Biochemist: What is the target, and where does the binder sit on it?

Structural biologist: It is a CheW-like domain-containing protein from Candidatus Marinimicrobia, possibly just one domain of it. The binder, a nanobody, is modelled against a site made largely of strands, with a helix and loops alongside. Every structure and every effect on binding here is computed rather than measured.

Biochemist: The target sequence is: MPHHAGNFDRTNTANSKESGLVQLVCFKLSQEDFGVDIHRVQEINRRVTVTRIPQSAAFVEGVIDLRGKIVPVIDLRRRFGFPVITEQSKESRIVVVETSKMTVGMIVDEVTEVLRLPTDSIKPTPELAQSDVEHQYILGVTNFPVARDEATGKTERLLIVLDMDQVFSKEEAKTLRELSEDLKS

The starting nanobody is: ELQLVESGGGLVQAGGSLTVSCAASGFTSSIGSAGWSRQAPGKERELVAAINSDGDTYYADTVKGRFTISRDNAKNTLYLQMNSLKPEDTAMYYCAASPFIISIGDDELYQYWGQGTQVTVSG

Computed backbone of the complex, before any changes:
């Protein structure tokens, strides 16, 4: 809880790189908490109508036009094999990220916050993983404190930090780039 | 590191106008969104206006038609023109910035914040 009205987080007096901190944009897929490095995030938009592309992979929702740039949009729930609920929450967002190979929009159920964490608090997945998400997509995991969950009594939740460069295979990334390039013409 | 400094607050009569300014200095990384949040005593903080690097704007329903956000990129300065002020607009006004574009009206995603400037509307 902030201790000062208008106090700007005193942890912002140091760049995260300089203090050994990482800043993660946090979002939900189903009941699970995920994070992505803030420096990968270009934009967070409300979910908009996506132009469906026939014969694309099931996790590809389609494309959107972002100020003249065609950006493929994926449904991370489908990518990771979570159940897909047909009703869309008004909390759903498109998180536009830059990977080493392309810009992609990710449909998420909710964007919750930006966390500042010590870089070394993020651990390799085998010791902490209790998620169905494939290990190659995961940069690391960490626990963070939350308000007590009335149903479970838990005061911590697992945060899964994604490696956006690994979420797509080389073949999938090539296909998505070609899709964007073909539609620009 | 990016630093934000507000100025221009003060006391104004109901129905009056006031412009607050926010000067940005330091780190020159691109700013994806910049905006103004306000907090009155006993109330939650509210994002009242924002402007993205592509020029799109956001306004809270409580200020639409009365407040105008703008920026001067040459001076690295963000402005909030407040017209037709009401006593309910009395608050501390904070400048905020984010390196990415934020298209939702929620200030929890902003990483850089100023110290605030007080606006008091009497009458």
């Amino acid at each position: 809880m902030p201790h000062h009205a208008g106090n700007f987080d005193r942890t912002n007096t140091a760049n995260s790189k300089e203090s050994g901190l990482v800043q993660l944009v946090c979002f939900k897929l189903s009941q699970e908490d995920f994070g992505v490095d803030i420096h990968r995030v270009q934009e967070i938009n409300r979910r908009v109508t996506v132009t469906r592309i026939p014969q694309s992979a099931a996790f590809v929702e389609g494309v959107i036009d972002l100020r003249g740039k065609i950006v493929p949009v994926i449904d991370l729930r489908r990518r990771f094999g979570f159940p897909v609920i047909t009703e869309q929450s008004k909390e759903s967002r498109i998180v536009v990220v830059e990977t080493s190979k392309m810009t992609v929009g990710m449909i998420v159920d909710e964007v919750t916050e930006v966390l500042r964490l010590p870089t070394d608090s993020i651990k390799p997945t085998p010791e902490l993983a209790q998620s169905d998400v494939e290990h190659q997509y995961i940069l690391g995991v960490t626990n963070f404190p939350v308000a007590r969950d009335e149903a479970t009594g838990k005061t911590e939740r697992l945060l899964i930090v994604l490696d956006m460069d690994q979420v797509f295979s080389k073949e999938e990334a090539k296909t998505l780039r070609e899709l964007s390039e073909d539609l620009k013409s | 590191e990016l630093q934000l400094v507000e100025s221009g607050g003060g006391l104004v009569q109901a129905g009056g106008s006031l412009t607050v300014s926010c000067a940005a200095s330091g780190f020159t990384s691109s700013i994806g969104s910049a905006g103004w949040s306000r907090q009155a005593p006993g109330k939650e903080r509210e994002l009242v206006a924002a402007i993205n690097s592509d020029g799109d704007t956001y306004y809270a329903d409580t200020v639409k038609g009365r407040f105008t956000i703008s920026r001067d990129n040459a001076k690295n300065t963000l402005y909030l023109q407040m017209n037709s002020l009401k006593p309910e607009d009395t608050a501390m006004y904070y400048c905020a910035a984010s390196p990415f574009i934020i298209s939702i009206g929620d200030d929890e995603l902003y990483q850089y914040w100023g110290q605030g400037t007080q606006v008091t509307v009497s009458g």

Numbering sequentially along each chain, without an antibody scheme, what touches what?

Structural biologist: Most contacts come from the binder's CDR3 loop. Its Pro99, Phe100 and Leu109 cover hydrophobic target residues, while its Ile101 and Ser103 pair with a target strand through backbone hydrogen bonds. In CDR2, Asp54 forms a salt bridge with target Arg67.

Biochemist: Would Q111K, in the binder's CDR3, help or hurt the interaction?

Structural biologist: It is predicted to hurt badly. Gln111 only grazes target Val114, and with lysine no reliable pose emerges. A charge may be unwelcome beside that hydrophobic side chain. The starting design remains the incumbent, our best so far.

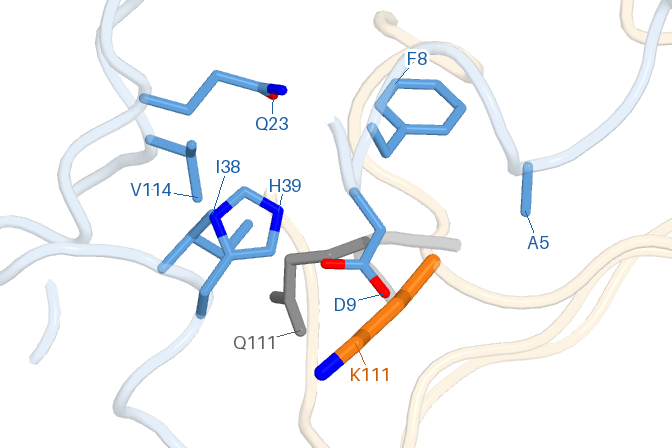
Q111K near target Gln23, Ile38 and Val114, with the old side chain gray, the new one orange and target residues blue. Dashes in these pictures mark polar contacts in a single prediction; a bond that most other predictions lack is treated as absent in the text.

Biochemist: Would I101Y with I104L count as affinity maturation?

Structural biologist: No, predicted affinity erodes. Binder Ile101 bonds to the backbone of target Gln42 and Ile44 and rests against Glu43, while binder Ile104 just brushes target Arg46. The variant cannot be placed with confidence, and either substitution could be responsible.

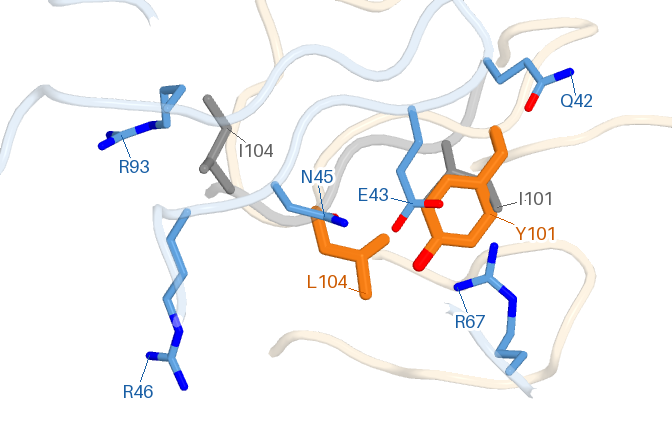
I101Y and I104L, overlaid on the earlier pose, with target Gln42, Glu43 and Arg46.

Biochemist: How does F27R with I101E stack up against the incumbent?

Structural biologist: Behind it in predicted binding, with no dependable pose. Phe27, in CDR1, has no steady target contact to lose. Glutamate at 101 might be repelled by target Glu43, though arginine could also disturb CDR1 itself.

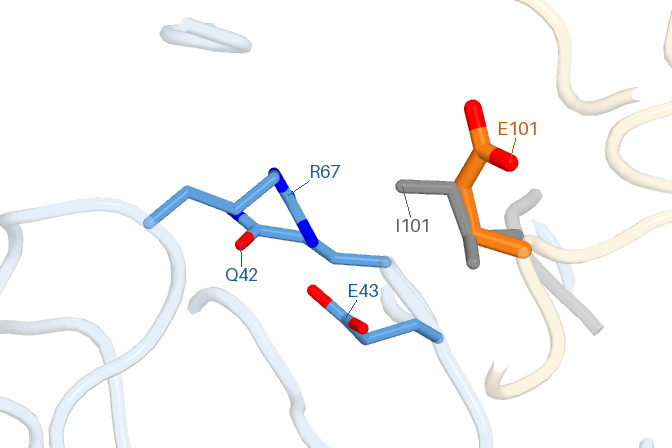
I101E with target Gln42, Glu43 and Arg67.

Biochemist: Can F100W be regarded as beneficial for engaging the target?

Structural biologist: No, it is computed to be highly detrimental. Binder Phe100 nestles among target Val25, Ile38, Val41 and Ile44. Tryptophan leaves the pose uncertain, perhaps because its double ring is too large for that patch.

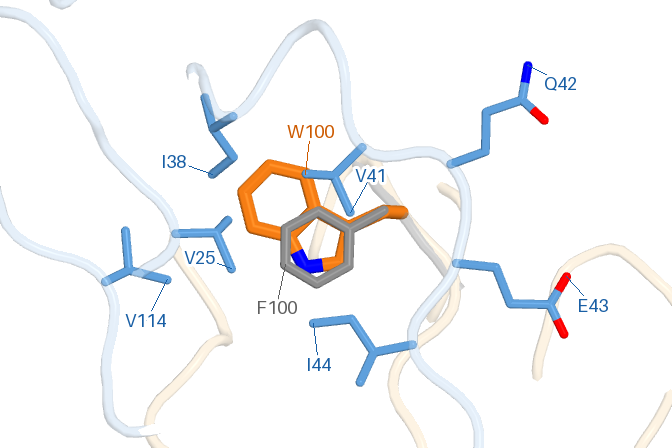
F100W, overlaid on the earlier pose, with target Val25, Ile38, Val41 and Ile44.

Biochemist: Does S103T help or hurt?

Structural biologist: It hurts greatly in the prediction. Binder Ser103 pairs with the backbone of target Ile44 and both touches and hydrogen-bonds to Asn45. Threonine keeps the hydroxyl, yet gives no trustworthy pose. Its extra methyl may crowd the loop against the strand.

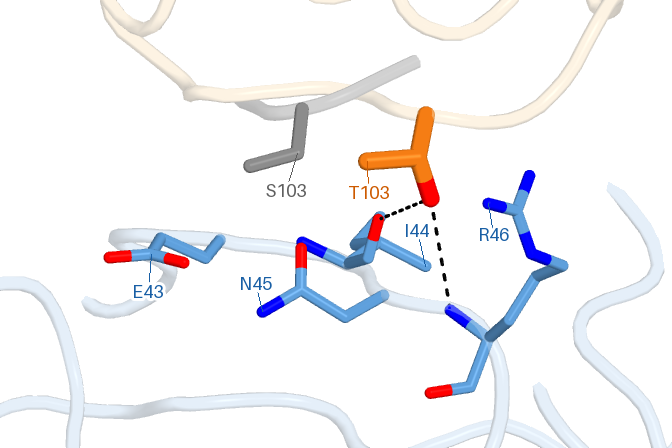
S103T with target Ile44, Asn45 and Arg46.

Biochemist: Would D54W plus I101R mature affinity?

Structural biologist: No, modelled affinity falls steeply and the placement is unresolved. Tryptophan cannot replace binder Asp54's salt bridge to target Arg67, and arginine at 101 would bring a like charge near that same residue. This round cannot separate the two effects.

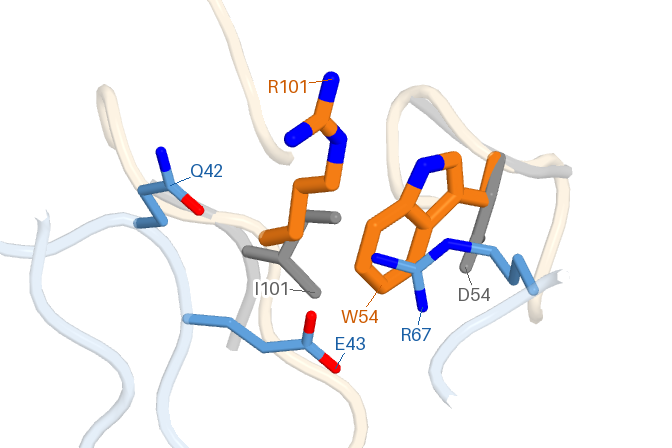
I101R and D54W, overlaid on the earlier pose, with target Gln42, Glu43 and Arg67.

Biochemist: Where does I102V stand against the incumbent?

Structural biologist: Behind it on computed binding. Binder Ile102 makes only glancing contact with target Ile44, and the valine variant has no convincing pose. A shorter side chain may fall out of reach, although so faint a contact explains little.

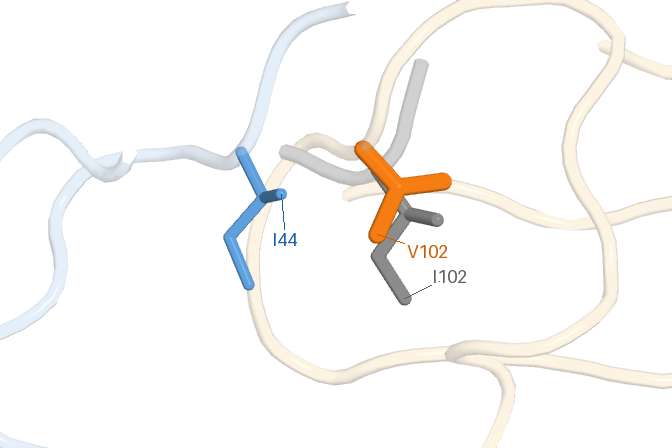
I102V with target Ile44.

Biochemist: Is D54Y together with L109I beneficial?

Structural biologist: No, the pair is predicted to be very detrimental, with no settled pose. The binder again gives up the charge that pairs with target Arg67. Its Leu109 lies against target Ile44 and Val111, where isoleucine's different branching might also fit poorly.

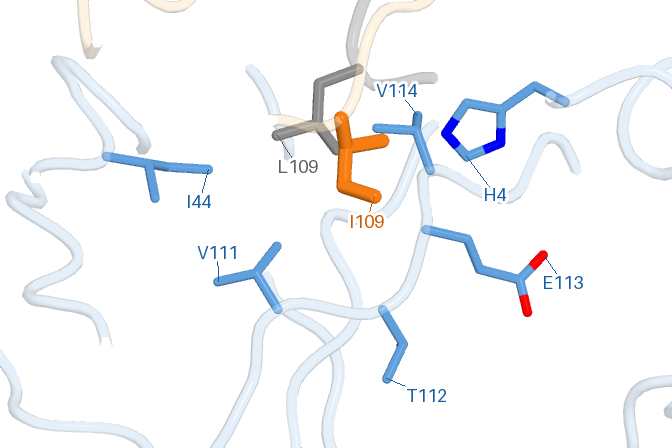
L109I with target Ile44, Val111 and Val114.

Biochemist: Would I101Y with I102G help or hurt?

Structural biologist: It is expected to hurt severely. These binder positions lie along target residues 42 to 44, and the variant cannot be positioned reliably. Glycine may loosen the backbone that pairs with that strand, but the tyrosine could contribute too.

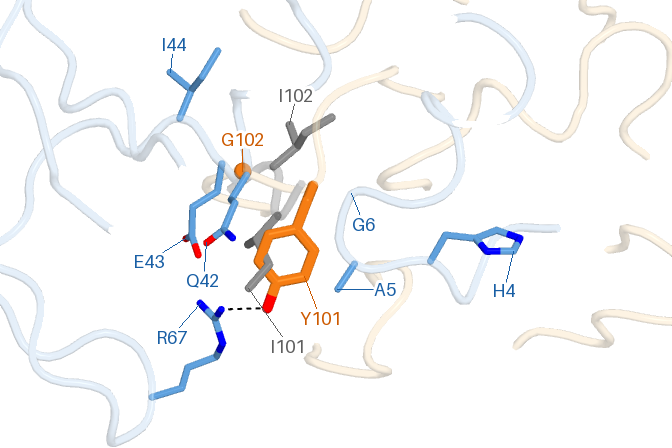
I101Y and I102G with target Gln42, Glu43 and Ile44.

Biochemist: Is P99T with F100Q an affinity-maturing change?

Structural biologist: No, computed affinity declines, and the pose is doubtful. Binder Pro99 leans on target Ile38, next to the patch that binder Phe100 covers. Two more polar side chains probably suit that greasy surface less well.

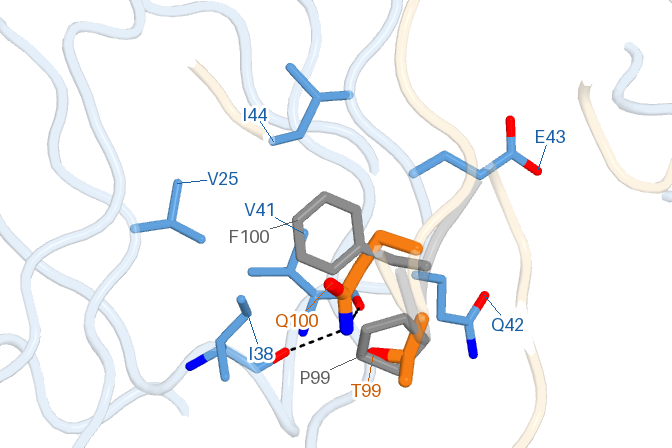
F100Q and P99T with target Val25, Ile38, Val41 and Ile44.

Biochemist: How does E108P with Q111A compare with the incumbent, still the starting design?

Structural biologist: It comes out ahead in predicted binding. Binder Ala111 sits against target Val114, which glutamine only skimmed, while position 108 has no steady contact before or after. The pose shifts: binder Glu1, in the framework, gains a salt bridge with target Arg116, and binder Asp106 gains one with target Arg46, though binder Leu109 leaves target Val111. Alanine may allow a closer approach and proline may stiffen the loop, but neither can be credited alone. Both enter the new incumbent.

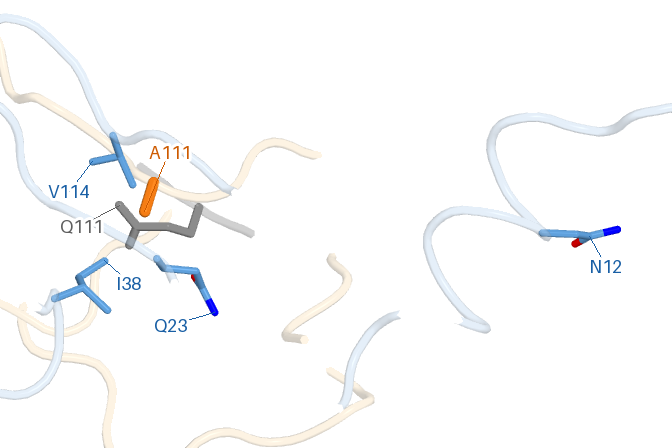
Q111A with target Gln23, Ile38 and Val114.

Biochemist: Does Y112H benefit engagement?

Structural biologist: No, it is predicted to be about neutral. Tyr112, in CDR3, touches and hydrogen-bonds to target Gln23. Histidine, in a shifted pose, merely brushes target Gln23 and Arg116, which suggests that the hydrogen bond is dispensable. The incumbent keeps tyrosine.

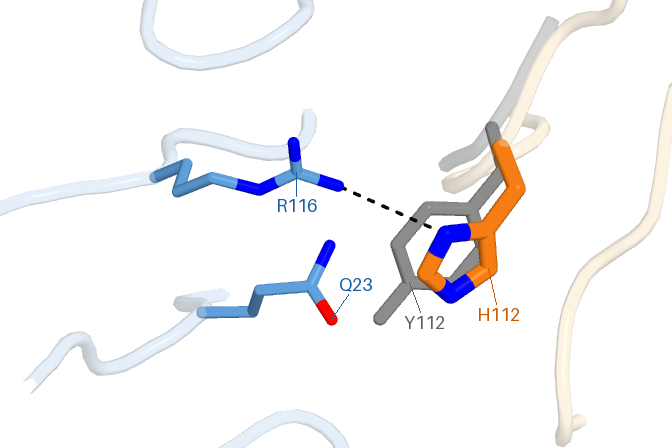
Y112H with target Gln23 and Arg116.

Biochemist: Would P99V help or hurt?

Structural biologist: The prediction is that it hurts a great deal. Binder Pro99 contacts target Ile38, and valine, though also hydrophobic, yields no credible pose. Proline's constraint on the backbone may be what matters.

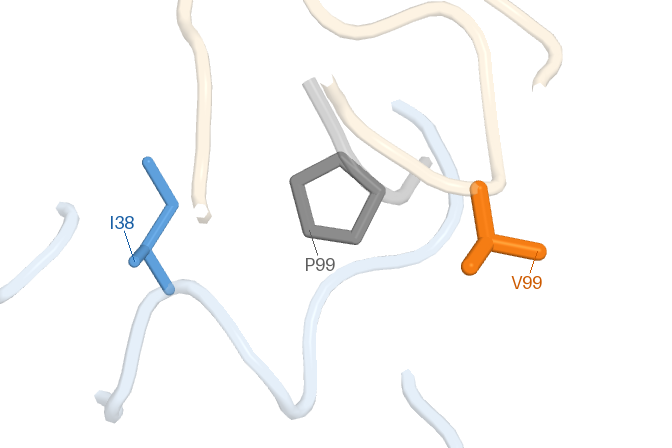
P99V with target Ile38.

Biochemist: Would I102L be considered affinity-maturing?

Structural biologist: Yes, predicted affinity improves. Leucine settles against target Ile44, which isoleucine scarcely reached, and binder Leu109 regains target Val111. In exchange, binder Ser103 loses its hydrogen bonds to target Ile44 and Asn45, and binder Asp106 loses its packing against target Arg46 while keeping the salt bridge. Branching farther from the backbone seems to put bulk where it can be used. Leu102 is carried forward.

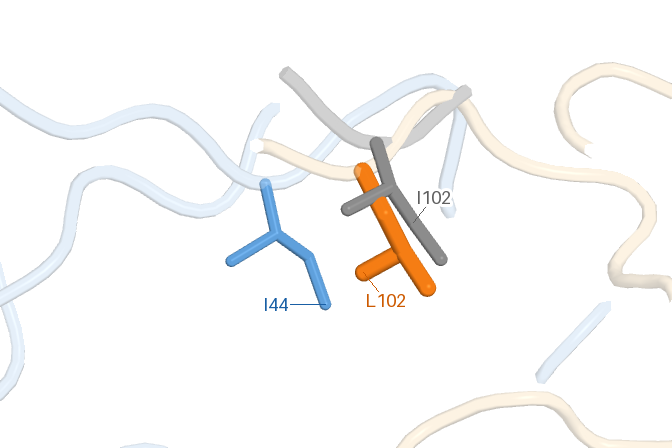
I102L with target Ile44.

Biochemist: How does F100K fare against this incumbent?

Structural biologist: Far behind in modelled binding. The phenyl ring's contacts with target Val25, Ile38, Val41, Gln42 and Ile44 give way to a hydrogen bond to the Val41 backbone. The pose moves, and despite some new packing elsewhere, binder Ile101 loses its backbone bond to target Gln42. A charged group probably cannot make up for the lost hydrophobic cover.

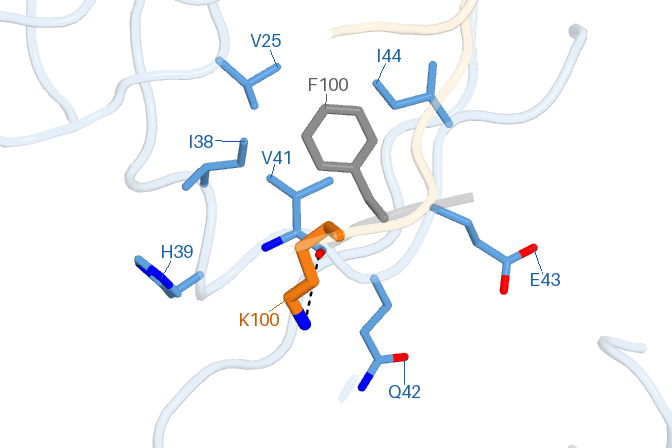
F100K with target Val25, Ile38, Val41 and Ile44.

Biochemist: Can P99I be called beneficial?

Structural biologist: No, it is predicted to be strongly detrimental. Isoleucine still touches target Ile38, but the pose changes. Binder Ile104 loses a backbone hydrogen bond to target Arg46, binder Tyr112 no longer rests on target Gln23, and binder Glu1 approaches the like charge of target Glu18. As with valine, I infer that proline's shape matters beyond its contact.

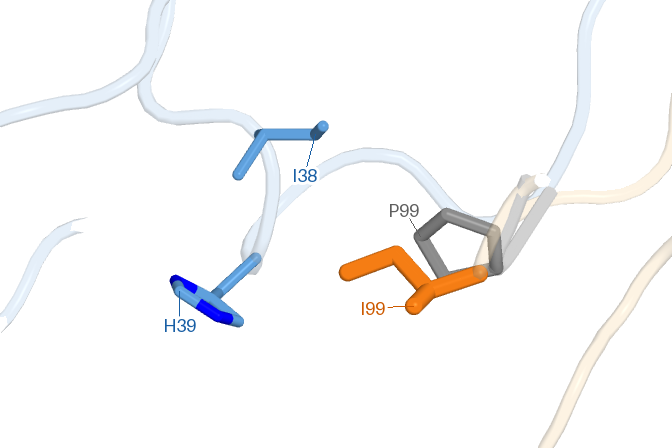
P99I with target Ile38 and His39.

Biochemist: Does F100Y help or hurt the interaction?

Structural biologist: It is predicted to help. The pose shifts, but tyrosine covers the same target residues as phenylalanine: Val25, Ile38, Val41, Gln42 and Ile44. A single aromatic ring appears to fit, though the contacts do not explain the hydroxyl's advantage. Tyr100 joins the incumbent.

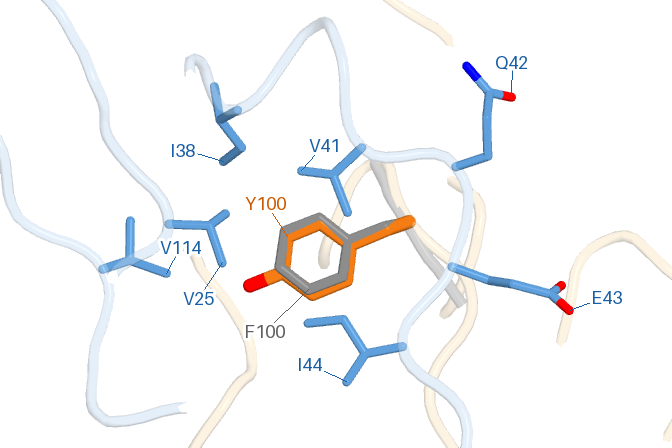
F100Y with target Val25, Ile38, Val41, Gln42 and Ile44.

Biochemist: Would D106W with A111F mature affinity?

Structural biologist: No, expected affinity drops sharply, with no reliable pose. Tryptophan cannot form binder Asp106's salt bridges to target Arg46 and Arg93, and phenylalanine may be too bulky where binder Ala111 meets target Val114. Either could account for it.

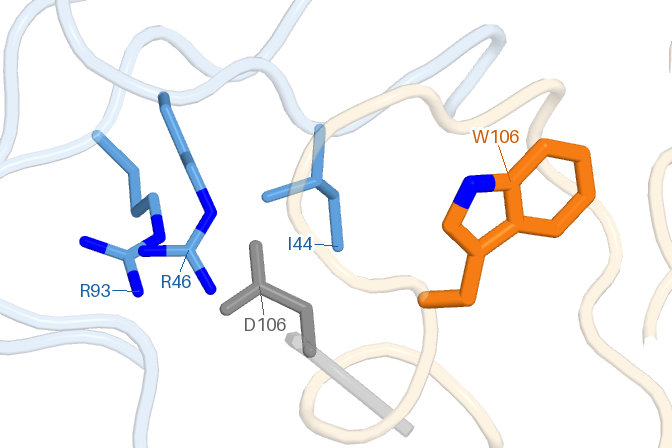
D106W, overlaid on the earlier pose, with target Ile44, Arg46 and Arg93.

Biochemist: Which design is best overall?

Structural biologist: The one carrying F100Y, I102L, E108P and Q111A. It is predicted to bind far better than the start, with a confidently modelled interface. Its sequence is: ELQLVESGGGLVQAGGSLTVSCAASGFTSSIGSAGWSRQAPGKERELVAAINSDGDTYYADTVKGRFTISRDNAKNTLYLQMNSLKPEDTAMYYCAASPYILSIGDDPLYAYWGQGTQVTVSG

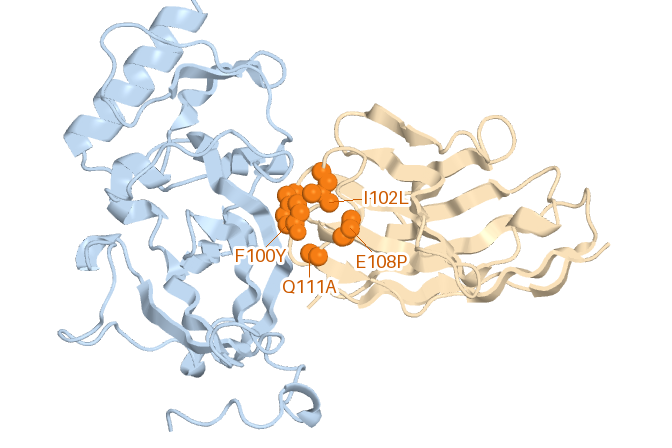
The whole final complex, with the target pale blue, the binder pale orange and side chains that differ from the start as orange spheres.

Biochemist: So what does this target want from a binder?

Structural biologist: The predictions favor a CDR3 that covers the hydrophobic patch and pairs with the adjoining strand. That means proline at 99 against target Ile38, a single aromatic ring at 100, preferably tyrosine, and leucine at 102 against target Ile44. Binder Ile101 supplies the backbone pairing; every replacement fares worse, though none is tested alone. Binder Leu109 and a small Ala111, introduced together with Pro108, meet target Val111 and Val114, respectively.

Around that core, the predictions favor acidic binder residues facing target arginines: Asp106 with Arg46 and Arg93, Glu1 with Arg116, and Asp54 against Arg67, though that last pair ends without its salt bridge. Binder position 103 prefers serine to threonine, while 112 tolerates histidine. They argue against replacing Pro99, putting tryptophan or lysine at 100, shortening 102 or placing lysine at 111, and, less certainly, against bulk at 111 or trading either aspartate for an aromatic residue.